# Designing a minibinder against an antibiotic biosynthesis monooxygenase

The site on this antibiotic biosynthesis monooxygenase from Actinomycetota mixes greasy side chains with charged residues and exposed backbone, spread over helices, strands and loops. A binder has to cover the nonpolar surface without leaving polar groups stranded, out of water and with no partner. Here a 69-residue helical minibinder is mutated against that site, each trial starting from the current lead, the best design up to that point. All structures and binding effects below are computed, and only experiments could confirm them.

Target sequence: MSLVVVAHIRAKEGQEAALEEALSALVLASHDEEGCIAYALHRNVEDPRDFSTVEQWASPEAIGAHFETDHLQAVLARAEELLDGAPDIRTYAAIPVGGEKGAL

Starting binder: DDEEEYKKIKKQLDRVKPNSEALKLLKKAAKKILKEYKEAIKKGNKKRRKKLKKLLKAYLWFFKFYIKQ

Computed backbone of the complex, before any changes:
């Protein structure tokens, strides 16, 4: 059963561009993971410090493997430099409603 | 001393109370790294133990918001 992960990530003031760059690299590397179905990065249109990711993983095991990758760990090692507090990370099971438009 | 550092990190990590599936999986990843750190100390691999200790401290920084629960 696939799982959806939604993360809200807030940059320290002045670190918005650096965080975007770091998250963009994370997204690209994550696309190469076998269990990654989708991984998308977003910036809040009203607040440049506020980013979100919407991710879809094939299984809980795929998420576990993601957290063990070098590309995830490289971002985590910079978290104190880049982030204003810990990200809000939540995991969901899809509720399929409608066809393609109800899917990511 | 790395043996003392290992015990300290383990104690702190054990106190993390994840409140989501994602945080449970992240803690599991950190515990795997902790196991590798113990092995690196045991084998005398100086470069690897330094790298793993730094990474574990980053994990603990991230988790500090969840230890007090």

At the start, the binder's second helix lies along target I63, G64, F67 and E68 and reaches T91 on a strand. Its third helix and the loop after it cover the target from Q73 to I89. Mutations always refer to the binder.

## 1. K32L, L55S and Y59I

Together these mutations are predicted to weaken binding greatly. Binder K32 forms a salt bridge with target E68, L55 rests against target Q73, and Y59 touches target L76 while hydrogen bonding to the backbone of F67. The variant loses that charge and shrinks both third-helix side chains. It cannot be placed reliably, so its contacts are unknown.

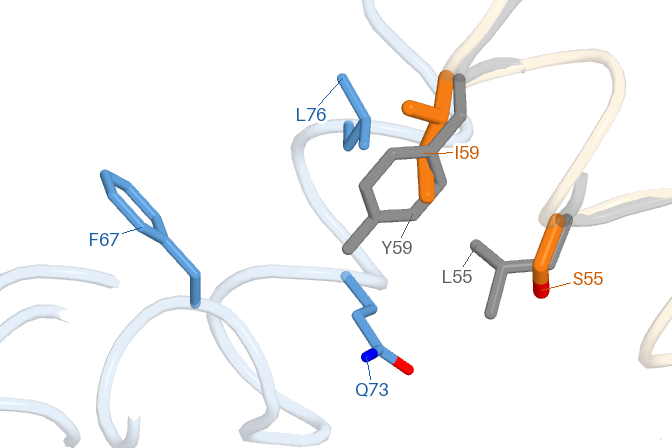
Y59I and L55S overlaid on the earlier pose near target F67, Q73 and L76, with old side chains gray, new ones orange and target residues blue. Only one of the repeated predictions is pictured each time, with dashes for its possible hydrogen bonds; the text goes by what most predictions agree on, which may be fewer bonds.

## 2. Y59F

Removing this third-helix hydroxyl is predicted to strengthen binding. The hydrogen bond to the backbone of target F67 disappears, but the ring stays against target L76, and binder A58 gains contact with target A77. A partly buried hydroxyl may cost more in lost hydration than its bond repays. Y59F is carried forward.

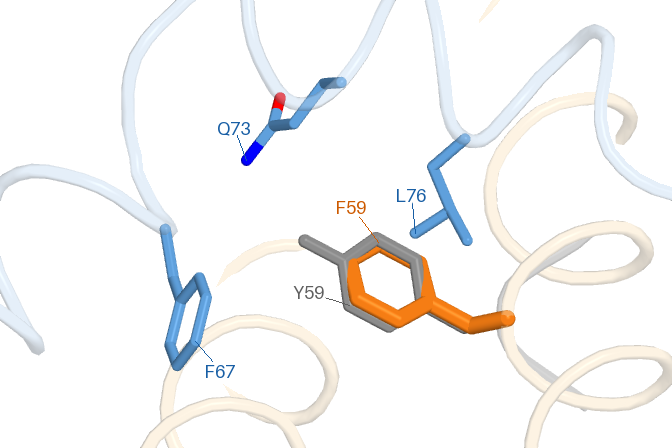
Y59F beside target F67, Q73 and L76.

## 3. A22R, A29D and I33W

This second-helix combination is predicted to weaken binding sharply. In the current lead, binder A22 and A29 both sit against target F67, while I33 only grazes target Q73. No dependable pose emerges. Two charges beside an aromatic ring could be costly to bury, though the bulky tryptophan may also contribute.

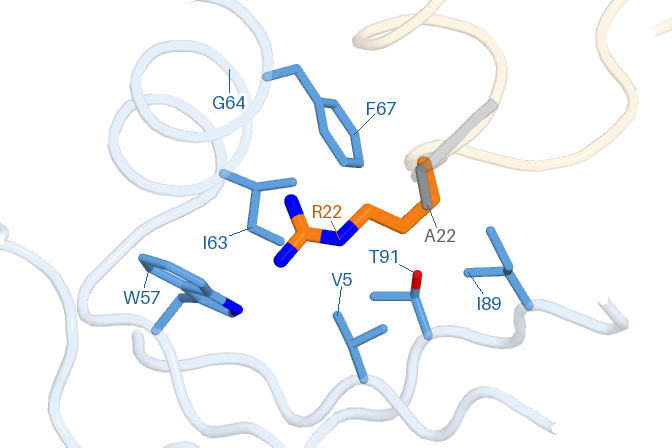
A22R overlaid on the earlier pose, among target residues including I63, F67, I89 and T91.

## 4. L55N and A58L

The pair is predicted to weaken binding substantially. Binder L55 meets target Q73, and A58 fits against target L76 and A77. Asparagine offers less nonpolar surface, and leucine may need more room than position 58 provides, but the variant's placement is too uncertain to tell.

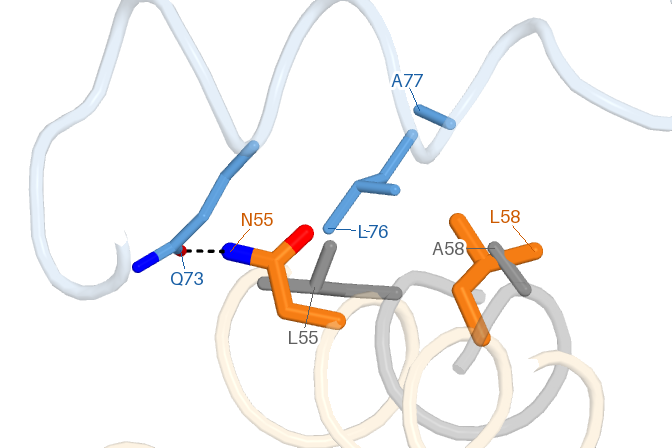
A58L and L55N near target Q73, L76 and A77.

## 5. L55I

Swapping leucine for its isomer is predicted to weaken binding. The original side chain leans on target Q73, and the variant's pose is unreliable. Because size and hydrophobicity hardly change, shape is the likely cause: isoleucine branches next to the backbone and is less comfortable in a helix. L55 stays.

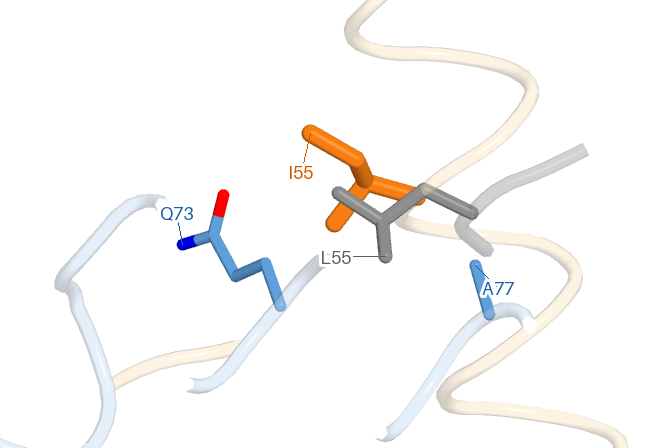
L55I beside target Q73 and A77.

## 6. A29I and F65M

A large weakening of binding is predicted for these two mutations. Binder A29 faces target F67, and F65, in the closing loop, covers target G85 and A86. Isoleucine might crowd the first spot, while methionine gives up a flat ring suited to exposed backbone. With no trustworthy pose, either could be responsible.

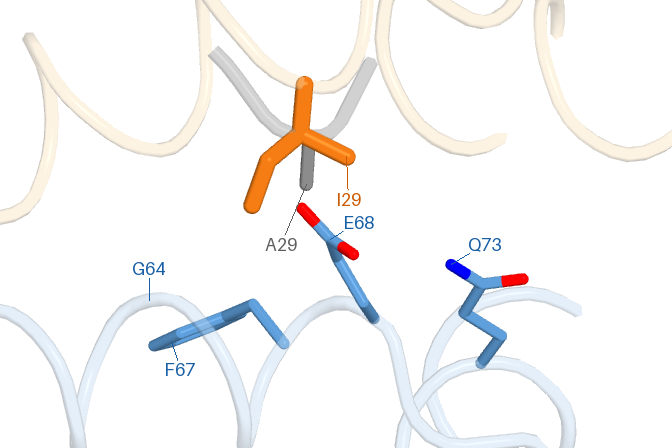
A29I near target G64, F67, E68 and Q73.

## 7. L25K, A29P and I33R

These mutations are predicted to weaken binding severely. Binder L25 spans target P60, I63, G64 and F67, with A29 also on F67 and I33 at the fringe near Q73. The variant finds no settled position. Plausibly, lysine suits the greasy patch poorly and proline disrupts the second helix.

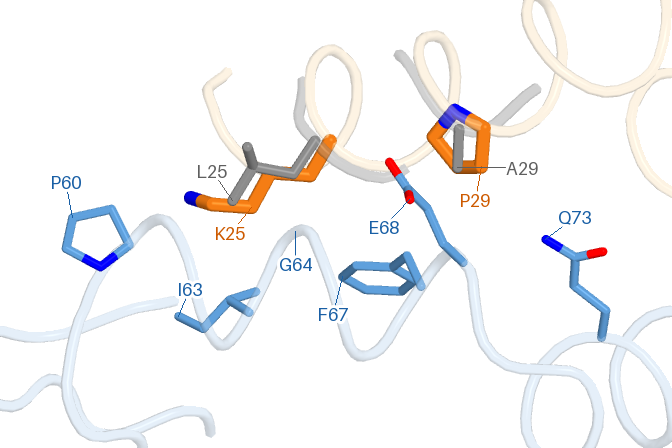
L25K and A29P near target P60, I63, G64 and F67.

## 8. E5L, L55K and F59Y

This set is predicted to weaken binding. Binder K55 keeps the contact with target Q73, adds a hydrogen bond to it and forms a salt bridge with target D70. The restored Y59 still touches target L76 and hydrogen bonds to Q73 and the F67 backbone. Position 5, in the first helix, makes no lasting contact either way.

The extra polar bonds may not repay the cost of shedding water. That reading agrees with trial 2, although no mutation is isolated here.

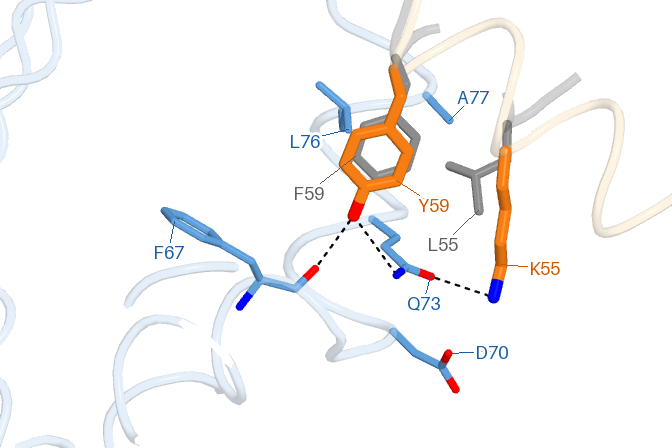
F59Y and L55K among target F67, D70, Q73 and L76.

## 9. L25M, L55F and F65M

The three mutations are predicted to weaken binding markedly. In the current lead, binder L25 covers the target patch around I63, L55 meets target Q73, and F65 lies over target G85 and A86. The new pose is doubtful. All three replacements are hydrophobic, which suggests that greasiness alone cannot substitute for fit.

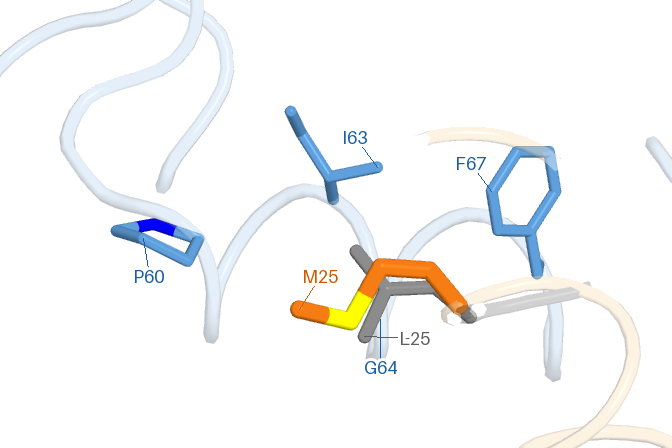
L25M beside target P60, I63, G64 and F67.

## 10. A22R, L25E and L26M

Here the mutations are predicted to weaken binding by a wide margin. All three original second-helix residues touch target F67, and the variant has no credible placement. Two charges in this nonpolar cluster are more obvious suspects than the methionine, but the trial cannot separate them.

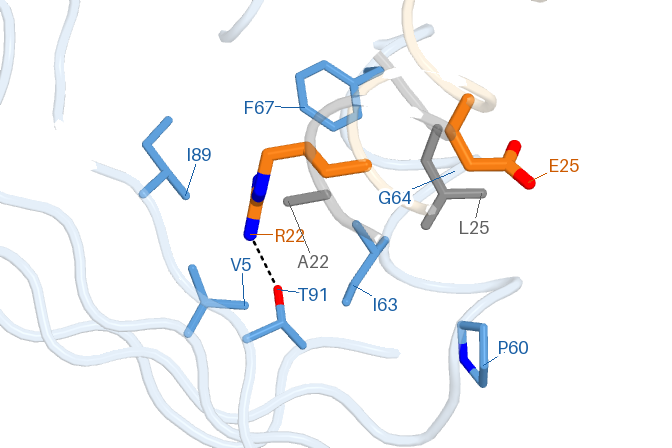
A22R and L25E among target residues including I63, F67 and T91.

## 11. I9V, L26M and A29V

This combination is predicted to strengthen binding. Binder residues 26 and 29 both keep their contact with target F67, while M26 now also reaches target L76 and V29 reaches target E68. Position 9 stays out of the interface. The longer methionine and modestly larger valine probably fill space around the ring.

Contacts shift elsewhere too. Binder S20 and A22 gain hydrogen bonds to target I89 and T91 respectively, and E21 touches T91. Binder L25 loses target G64 and F67, and A58 loses target A77. All three mutations enter the current lead.

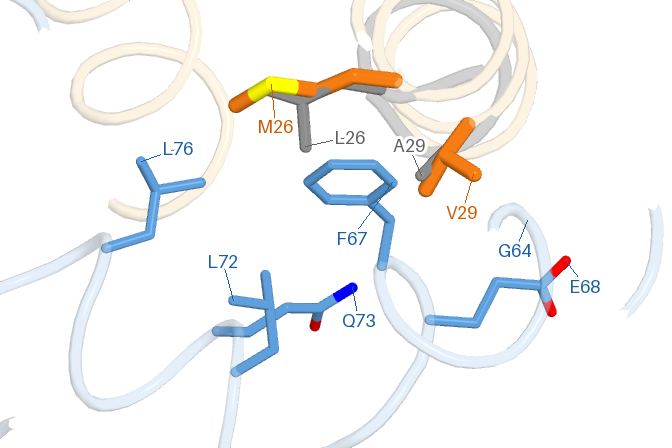
A29V and L26M among target residues including F67, E68 and L76.

## 12. K7R

This mutation is predicted to leave binding essentially unchanged. Neither side chain at this first-helix position makes sustained contact with the target, and the positive charge is preserved. The current lead keeps K7.

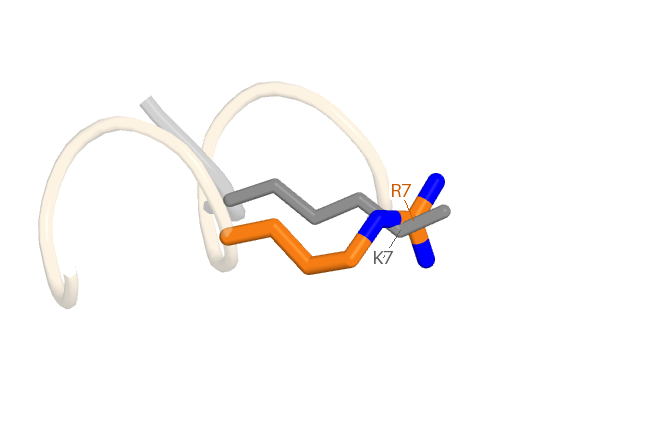
K7R, with no target residue close enough to be drawn.

## 13. A22S, L23D and A58D

These substitutions are predicted to weaken binding considerably. Binder A22 uses its backbone to hydrogen bond with target T91, L23 brushes target I89, and A58 sits against target L76. Serine could in principle keep the backbone bond, whereas both aspartates would face hydrocarbon. This remains an inference, since the variant's pose is unresolved.

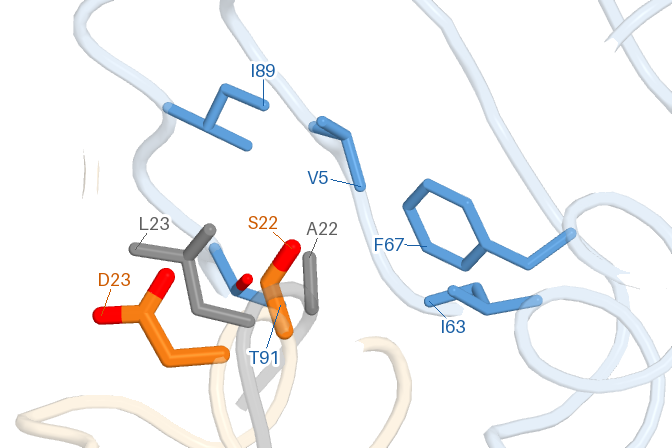
A22S and L23D overlaid on the earlier pose, near target F67, I89 and T91.

## 14. E21R, A58V and F62M

The predicted effect is to weaken binding greatly. Binder E21 touches target T91, A58 touches target L76, and F62 bridges target L76, P87 and I89. Losing that ring, crowding position 58 or reversing the charge at 21 could each matter, and no reliable pose distinguishes them.

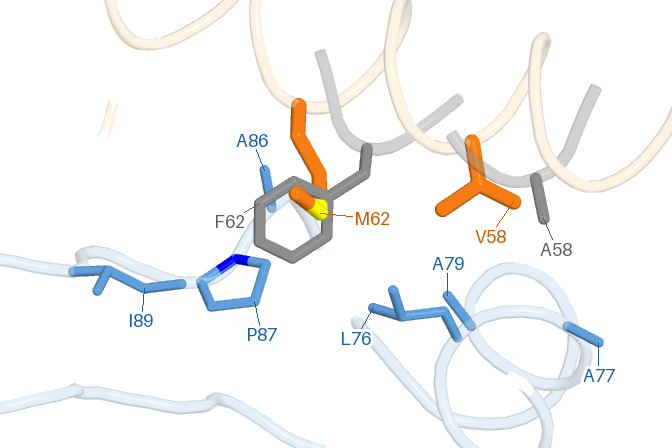
F62M and A58V near target L76, A77, P87 and I89.

## 15. M26F, V29I and K50E

This trio is predicted to weaken binding steeply. Binder M26 and V29 flank target F67, also reaching L76 and E68 respectively, while K50 has no regular target partner. The variant's position is uncertain. Enlarging both flanking residues may overfill the space, and A29I in trial 6 also put isoleucine here, again alongside another change.

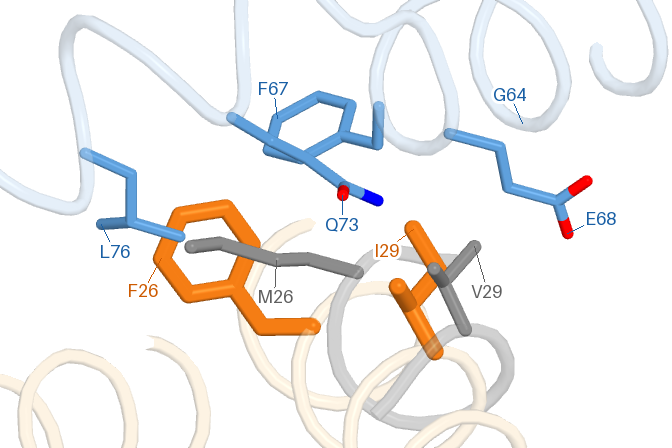
V29I and M26F near target F67, E68 and L76.

## 16. S20Q, K31F and K35R

These changes are predicted to strengthen binding. In the loop before the second helix, binder S20 hydrogen bonds to the backbone of target I89. The longer Q20 instead bonds to the backbone of T91 and lies against R90, which may fit the strand better. Positions 31 and 35 make no persistent target contact, yet their neighbour K32 gains a close contact with target E68, so indirect effects are possible. All three are retained.

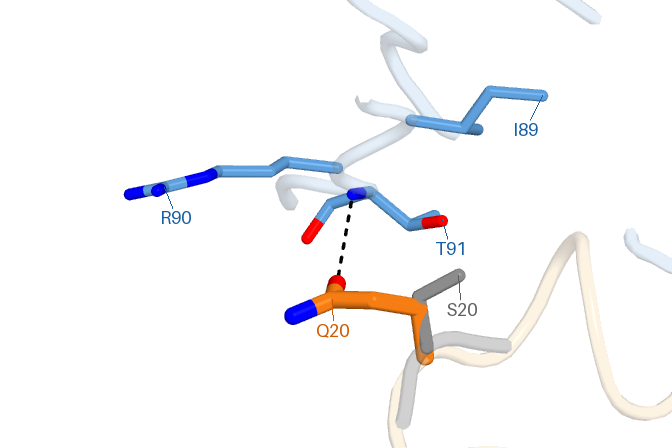
S20Q beside target I89, R90 and T91.

## 17. K32N, F59M and W61R

Combined, these are predicted to weaken binding drastically. Binder K32 pairs with target E68, F59 contacts target L76, and W61 covers target A79 and E80. The variant sacrifices a salt bridge and two aromatic side chains. Arginine might conceivably pair with E80, but there is no dependable pose to show it.

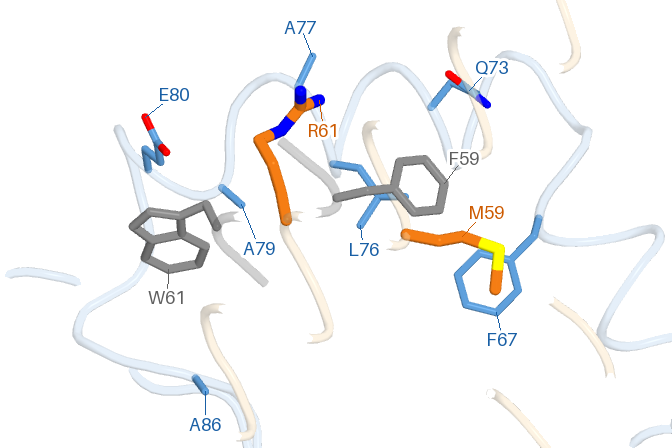
W61R and F59M near target L76, A79 and E80.

## 18. E21Q and L25I

The two second-helix mutations are predicted to strengthen binding. Binder Q21 touches target T91 just as glutamate does, and I25 keeps leucine's contacts with target P60 and I63, so the contacts do not explain the gain. Removing an interface charge or refining the hydrophobic fit may help. Both are kept.

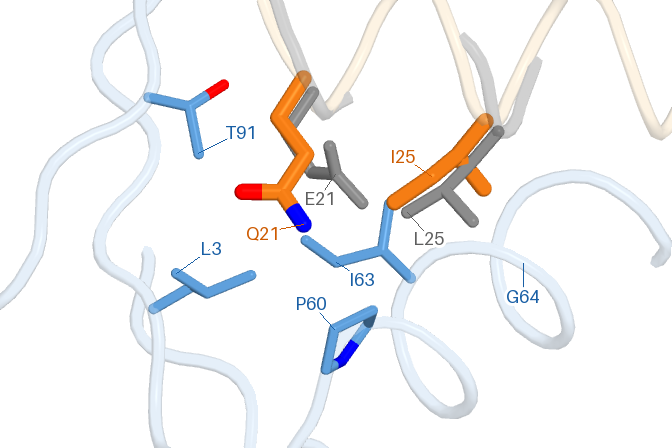
L25I and E21Q near target P60, I63 and T91.

## The final design

The lead from trial 18 is the best overall, with a confidently modelled interface and far stronger predicted binding than the start. It carries I9V, S20Q, E21Q, L25I, L26M, A29V, K31F, K35R and Y59F.

Final binder: DDEEEYKKVKKQLDRVKPNQQALKIMKKVAFKILREYKEAIKKGNKKRRKKLKKLLKAFLWFFKFYIKQ

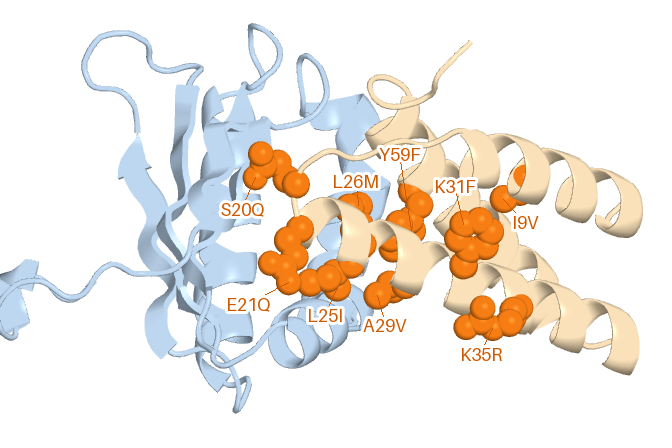
The final complex, with the target pale blue, the binder pale orange and side chains that differ from the start as orange spheres.

## What this target wants

The predictions favor a closely fitted nonpolar core around target F67 and L76. On the binder's second helix, that means flexible methionine at 26, compact valine at 29, and isoleucine at 25 against target P60 and I63. On the third, it means leucine at 55, a small alanine at 58 and phenylalanine rather than tyrosine at 59. Aromatic W61, F62 and F65 extend the cover toward target A79, I89 and G85.

Polar contacts are favored at the edges. Binder Q20 and the backbone of A22 hydrogen bond to target T91, with neutral Q21 alongside. Binder K32 pairs with target E68, and Y66 bonds to the backbone of target P87.

The predictions disfavor charges at binder positions 22, 23, 25, 29 and 58, proline in the second helix, extra bulk beyond M26, V29 and A58, and loss of the aromatic rings. Most of these warnings come from combined mutations, so they are less certain than the isolated results for Y59F and L55I. Those two suggest attending to side-chain shape and nonpolar fit before adding hydrogen bonds to the core.